Researcher: The target is a YokE-like PH domain-containing protein from Amedibacillus dolichus, possibly just one domain of it, and the binder is a nanobody, numbered sequentially.

Target: MAISLNNESMDNALKPITDANETILAKTWGTINYTPKLNSYRVDSSKSSIGFQNIYAYVALSNTHIKIITLHSLDTTRTTGLFNIPLSDITASKIHKGILKSHLQLEFNQEKIKILWLNSSTISEFKNQKSNVEAFCDFFHHV

Starting design: QVQLQESGGGLVQAGGSLRLSCAASGNTSSIYSMGWYRQAPGKEREFVAAIFGKNRTFYADSVKGRFTISRDNAKNTVYLQMNSLKPEDTAVYYCASLYLRYWGQGTQVTVSS

Predicted starting complex, target first:
Amino acid sequence: MAISLNNESMDNALKPITDANETILAKTWGTINYTPKLNSYRVDSSKSSIGFQNIYAYVALSNTHIKIITLHSLDTTRTTGLFNIPLSDITASKIHKGILKSHLQLEFNQEKIKILWLNSSTISEFKNQKSNVEAFCDFFHHV
Amino acid sequence: QVQLQESGGGLVQAGGSLRLSCAASGNTSSIYSMGWYRQAPGKEREFVAAIFGKNRTFYADSVKGRFTISRDNAKNTVYLQMNSLKPEDTAVYYCASLYLRYWGQGTQVTVSS
């Protein structure tokens, strides 16, 4: 099994779910624990189940949405779902910025998702992970 | 609850400058992640600028280099300095919290040629 995470793959996956007037503020990779209610924000045509387990994902913040691109557990070059969560649907957040790991818990639609990040990693070609995780932390700092 | 109130709009000649203010009242921790949006007649509301964290700023391509967003935490106020104004900048400008999406009532900016 290989982990292949890179900025080009993320940018290609973001393009069809990013509006012309949308500005991407941060781009990260991490793992998610997703809930069934996340599927209501699914925007790709695939009906593949991604389950509740820790799933590798690209996670982006824009001026209007949180975007989640779930990845195949055995082959991270394959996407399994594209999700677009309006910031306006998020009712609460809890951010924890740790030394080596950070996490964000979001509440929406009476459910929660949890996003886990390594603040930096030597095992991926993904550029600027640390500064982008810091941007997520800064964005959710007071809510 | 948070209330946001824009001020500083008006009529200005092309090439001129205006400074918009967005004062927050109520639970003032909400100004940490703030943005400016604008809406011209017959057009959709569009993103202009955002500020969050210590000094993270973002701008739409159409205003980059001409507009500057800033924040004064002591006054619970976010500013938009608009320089080199063009007729295309004519719009109602709104401030908003980026998270939880509280909105101001808007302030009109009109740029005459």

How does it sit?

Modeller: All the structures and binding effects here are computed rather than measured. The binder's Ser33, Phe52, Leu98 and Tyr99 gather around the target's helical Phe139. Its Phe52 and Phe58 cover target Leu25, its Arg56 forms a salt bridge with target Asp138, and its framework Tyr37 and Phe47 meet target Asn63.

Researcher: Each step replaces binder residues in the working design. Take Phe52→Leu and Phe58→His in CDR2, with Arg101→Gly in CDR3. Phe52 touches target Leu25, Ala135, Asp138 and Phe139, Phe58 touches Leu25, and Arg101 reaches Ser88 and Asn63's backbone. Which way does binding move?

Modeller: Predicted binding stays about level, so the working design stands. Leu52 keeps only target Leu25 and Gly101 loses its contacts, while His58 hydrogen-bonds to Leu25's backbone. Gains may offset losses.

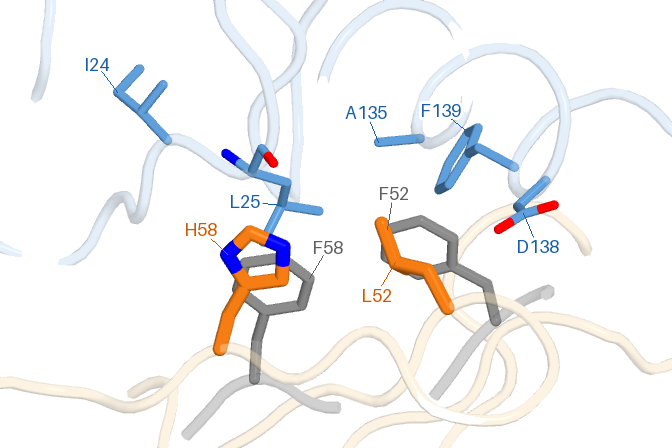
Phe52→Leu and Phe58→His near target Leu25, Ala135 and Phe139, with old side chains gray, new ones orange and target residues blue. In every panel, a dashed line is a polar contact in that particular model; the description keeps to bonds found in a majority of the models.

Researcher: Is binding enhanced by Gly53→Pro in CDR2, where glycine grazes target Asp138?

Modeller: No, it is predicted to diminish, so glycine stays. Proline rests against Asp138, but binder Ser33 loses its hydrogen bond to target Phe139's backbone. The rigid ring may hinder the loop's fit here.

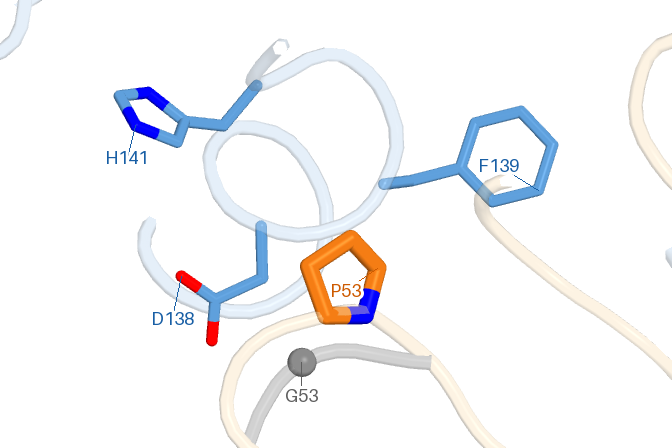
Gly53→Pro near target Asp138 and Phe139.

Researcher: Phe58 lies against target Leu25. With Phe58→Tyr, does the binder hold on as well?

Modeller: Just as well, by prediction, and Phe58 stays. Tyrosine adds a hydrogen bond to Leu25's backbone, perhaps merely replacing one with water.

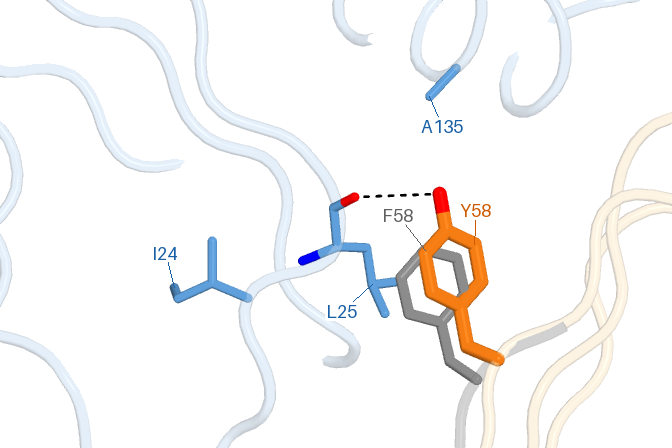
Phe58→Tyr near target Ile24 and Leu25.

Researcher: How would Tyr32→Leu in CDR1, Phe52→Asn and Gly53→Tyr change the interaction? Tyr32 touches target His141 and His142, Phe52 spans Leu25 and the helix, and Gly53 skims Asp138.

Modeller: They would greatly weaken it, leaving no reliable predicted pose, and are dropped. Lost hydrophobic cover at 52 or crowding at 53 could be responsible.

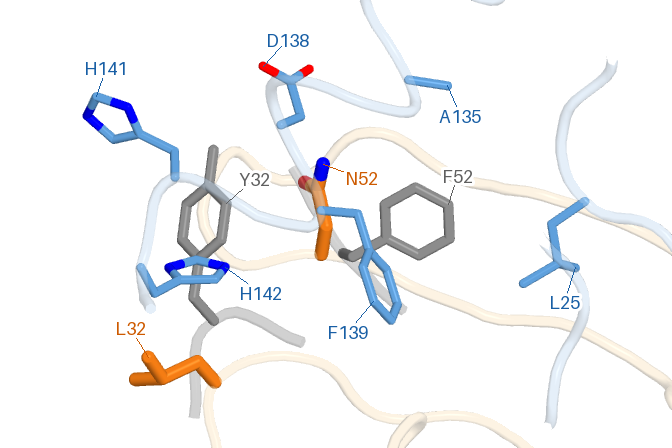
Phe52→Asn and Tyr32→Leu near target Leu25, Phe139 and His141.

Researcher: Take Tyr32→His, Phe58→Ile and, in CDR3, Leu98→Gln. These touch the target's two histidines, Leu25 and Phe139, respectively. Does binding go up or down?

Modeller: Neither, in the prediction, so none is kept. Each retains its partners, and Gln98 adds a hydrogen bond to Phe139's backbone, suggesting these positions have some latitude.

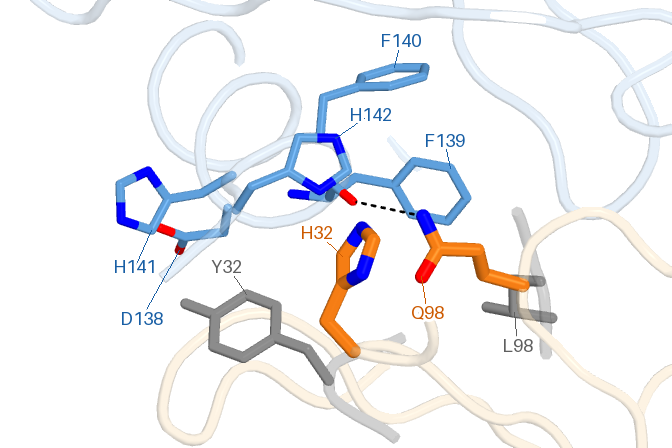
Tyr32→His and Leu98→Gln near target Phe139, His141 and His142.

Researcher: Do Phe52→Trp, Arg56→Tyr and Arg101→Thr enhance binding? Phe52 and Arg56 in CDR2 both meet target Ala135 and Asp138, and Arg101 bonds to Asn63's backbone.

Modeller: No, predicted binding falls sharply, with no dependable pose, and we discard them. Tryptophan may be too bulky, and tyrosine cannot form arginine's salt bridge, but their effects are inseparable here.

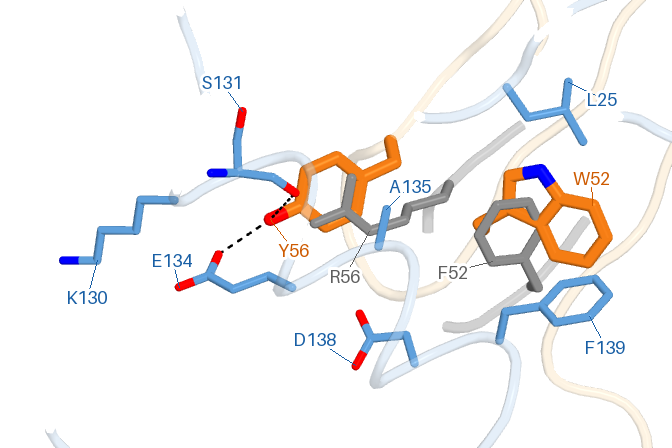
Phe52→Trp and Arg56→Tyr near target Leu25, Ala135 and Asp138.

Researcher: Consider Ile31→Thr in CDR1, Tyr99→Arg in CDR3 and Arg101→Gly. Ile31 has no steady contact, Tyr99 touches target Ile90, Phe139 and Phe140 and hydrogen-bonds to Ser93, and Arg101 reaches Asn63 and Ser88. Does the binder hold on as well?

Modeller: Even better, by prediction, and this becomes the working design. Arg99 keeps Ser93 and both phenylalanines, plausibly because it combines a long carbon stem with a polar tip. Thr31 and Gly101 make no lasting contact. Binder Tyr37 gains a hydrogen bond to target Asn63, and binder Arg56 a salt bridge to Glu134. No single replacement can claim the credit.

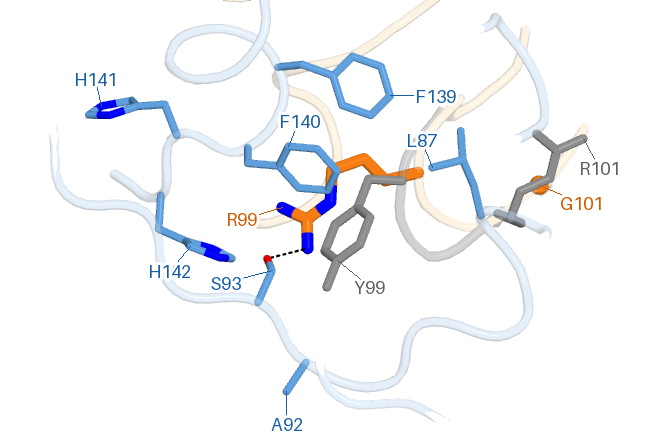
Tyr99→Arg and Arg101→Gly near target Ser93, Phe139 and Phe140.

Researcher: Tyr32 now rests on target His141. How would Tyr32→Lys change the interaction?

Modeller: It likely wouldn't, according to the prediction, so tyrosine stays. Lysine only brushes His141, suggesting that contact contributes little.

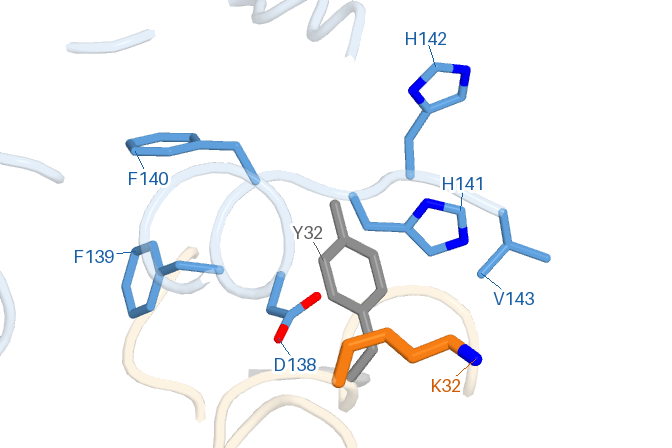
Tyr32→Lys near target His141 and His142.

Researcher: Take Ser33→Lys in CDR1, Gly53→Arg and Phe58→Tyr. Ser33 bonds to target Phe139's backbone, Gly53 grazes Asp138 and Phe58 covers Leu25. Which direction does binding take?

Modeller: Steeply downward in the prediction, with no trustworthy pose, so none is kept. Tyr58 was harmless earlier, so the long, charged side chains at 33 and 53 may be crowding the helix.

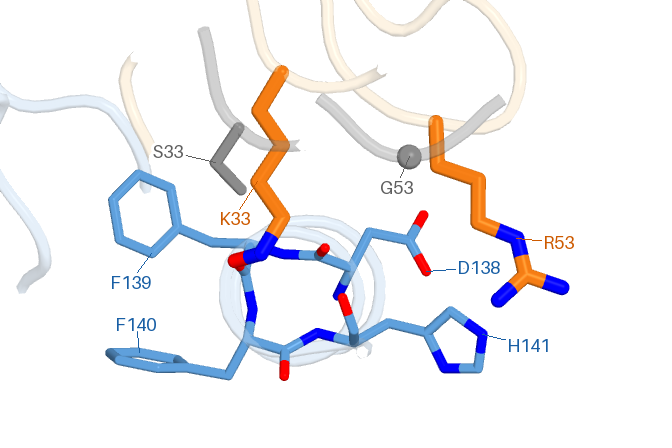
Ser33→Lys and Gly53→Arg near target Asp138 and Phe139.

Researcher: Arg99 meets target Ser93, Phe139 and Phe140. Is binding enhanced by reverting it, Arg99→Tyr?

Modeller: No, predicted binding is greatly diminished, with no credible pose. Arginine stays. Tyrosine was accommodated at the start, so the preference apparently depends on having Thr31, Gly101 or both.

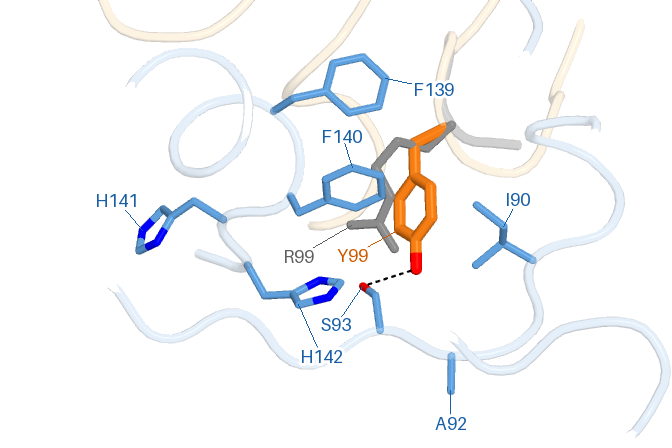
Arg99→Tyr near target Ser93, Phe139 and Phe140.

Researcher: Gly53 still skims target Asp138. Does the current working design hold on as well with Gly53→Pro?

Modeller: Better, the prediction says, and proline is carried forward. It again rests on Asp138, and binder Ser33 again loses its hydrogen bond. Stiffening the loop may now help, though the contacts don't explain the reversal.

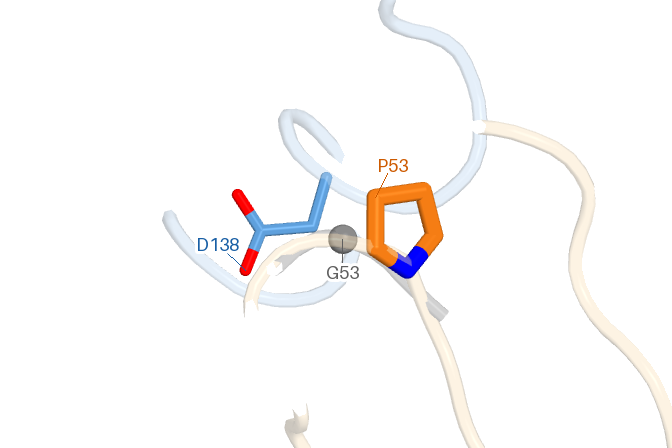
Gly53→Pro beside target Asp138.

Researcher: How would Ser33→Thr, Phe58→Val and Leu100→Tyr change the interaction? Ser33 touches target Phe139, Phe58 touches Leu25, and Leu100 in CDR3 has no steady partner.

Modeller: They are predicted to weaken it and are dropped. Thr33 and Val58 keep their partners, and Tyr100 grazes target His141 and His142. However, the binder shifts, and its Tyr37 and Glu44 lose hydrogen bonds to target Asn63 and Asn21, which may explain the decline.

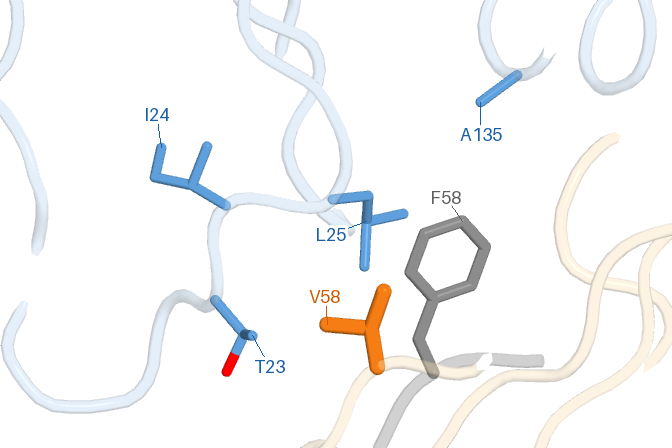
Phe58→Val near target Thr23 and Leu25.

Researcher: Consider Thr31→Ile, Tyr32→His and Ser33→Leu. Of these CDR1 residues, only Ser33 steadily touches the target, at Phe139. Which way does binding go?

Modeller: Predicted binding deteriorates, so the working design stands. Ile31 stays clear, His32 meets target His142, and Leu33 reaches Asp138 and Phe139. The binder shifts and loses the same framework hydrogen bonds, possibly displaced by leucine's bulk.

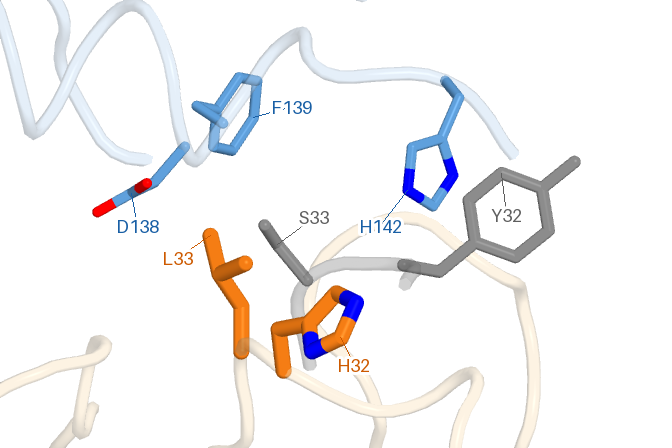
Ser33→Leu and Tyr32→His near target Asp138, Phe139 and His142.

Researcher: Do Tyr32→Phe, Phe58→Ile and Arg99→Tyr enhance binding? Tyr32 has no steady contact, Phe58 covers target Leu25, and Arg99 lies against Phe139 and Phe140.

Modeller: No, predicted binding is far poorer, without a reliable pose, and we discard them. Losing Arg99 is the likeliest cause, since that alone did similar damage earlier.

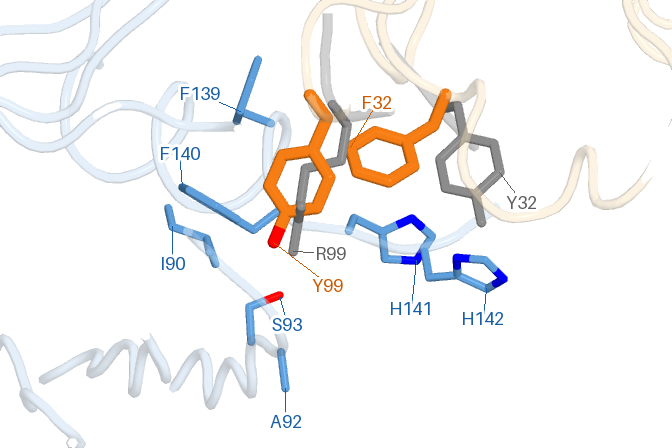
Arg99→Tyr and Tyr32→Phe near target Phe139, Phe140 and His141.

Researcher: Leu100 has no lasting contact. Does the binder hold on as well with Leu100→Tyr alone?

Modeller: Just as well, by prediction, and leucine stays. Tyrosine finds no steady partner either. Binder Arg99 gains hydrogen bonds to the backbone of target Leu87 and Ile90, while binder Leu98 leaves Phe139, perhaps an even trade.

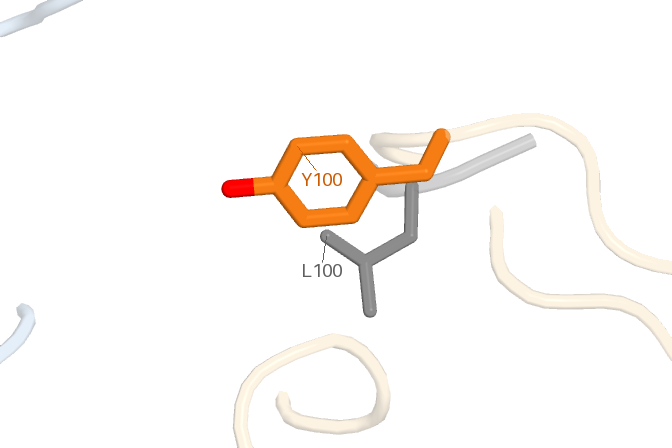
Leu100→Tyr, with no target residue close enough to draw.

Researcher: Arg56 touches target Ala135 and forms salt bridges with Glu134 and Asp138. How would Arg56→Lys change the interaction?

Modeller: It would weaken it severely, leaving no convincing predicted pose, so arginine stays. Lysine keeps the charge, which suggests that arginine's reach and its broad, hydrogen-bonding tip matter.

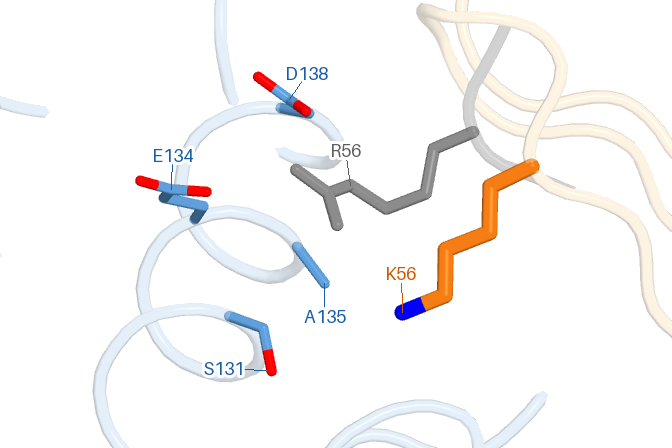
Arg56→Lys near target Glu134, Ala135 and Asp138.

Researcher: Take Ser29→Phe in CDR1, Ser33→Thr and Phe58→Val. Ser29 has no steady contact, while the others touch target Phe139 and Leu25, respectively. Does binding rise or fall?

Modeller: Predicted binding improves, giving a new working design. Thr33 and Val58 keep their partners, and binder Arg56 trades its salt bridges for hydrogen bonds to target Asn132 and Leu25's backbone, perhaps using room that valine frees. But those bonds also appeared when Thr33 and Val58 fared worse alongside Tyr100, and Phe29 has no stable contact, so the contacts don't explain the gain.

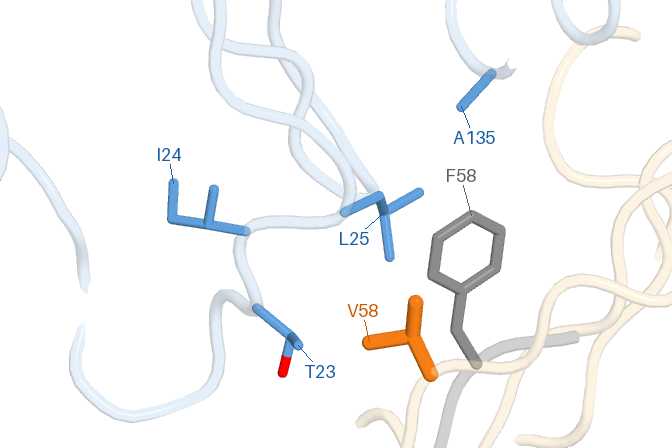
Phe58→Val near target Leu25 and Ala135.

Researcher: Is binding enhanced by Tyr32→Leu, Lys54→Arg and Leu100→Tyr? Only Lys54, in CDR2, has steady contacts, pairing with target Asp138 near the like-charged Lys97.

Modeller: No, predicted binding is essentially unaltered, and none is kept. Arg54 adds a salt bridge to target Glu134 but remains near Lys97, where repulsion may limit any benefit. Leu32 stays clear, and Tyr100 only brushes target His142.

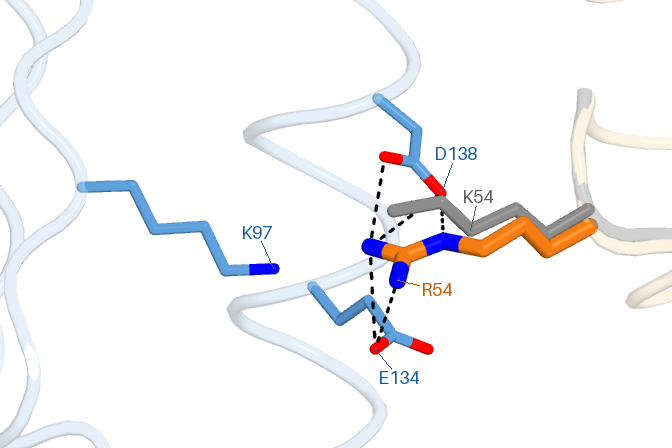
Lys54→Arg near target Lys97, Glu134 and Asp138.

Researcher: Which design is best overall?

Modeller: The one carrying Ser29→Phe, Ile31→Thr, Ser33→Thr, Gly53→Pro, Phe58→Val, Tyr99→Arg and Arg101→Gly. It is predicted to bind far better than the start, with a confidently modelled interface.

Final design: QVQLQESGGGLVQAGGSLRLSCAASGNTFSTYTMGWYRQAPGKEREFVAAIFPKNRTVYADSVKGRFTISRDNAKNTVYLQMNSLKPEDTAVYYCASLRLGYWGQGTQVTVSS

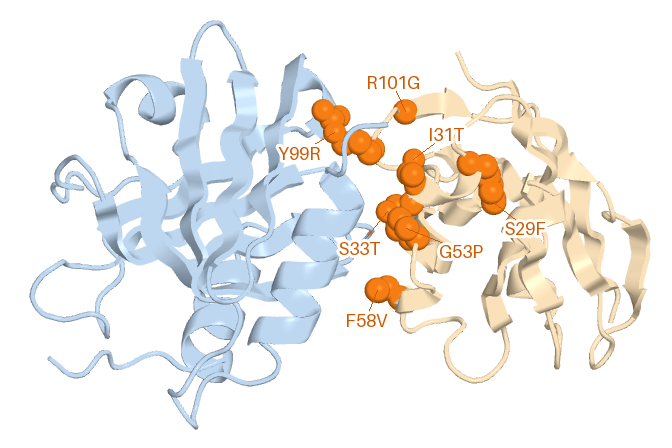
The final complex, with the target pale blue, the binder pale orange and side chains that differ from the start as orange spheres.

Researcher: What does this target want from a binder?

Modeller: The predictions favor hydrophobic cover over target Phe139 and Leu25. Binder Phe52 spans both, with Leu98 and a small residue at 33 against Phe139. Position 58 covers Leu25 and accepts several side chains, while framework Phe47 and Tyr37 hold target Asn63.

They also favor arginine at binder position 56, hydrogen-bonding around target Leu25, Ser131 and Asn132, and at 99, lying against Ile90, Phe139 and Phe140. Binder Pro53 and Lys54 meet target Asp138, although proline helps only once positions 31, 99 and 101 have changed. Binder positions 32 and 100 seem to matter little.

They disfavor lysine at 56 and a return to tyrosine at 99 in the improved designs. Bulky residues at 33 or 53, and asparagine or tryptophan at 52, also look risky, though these appear only in combinations.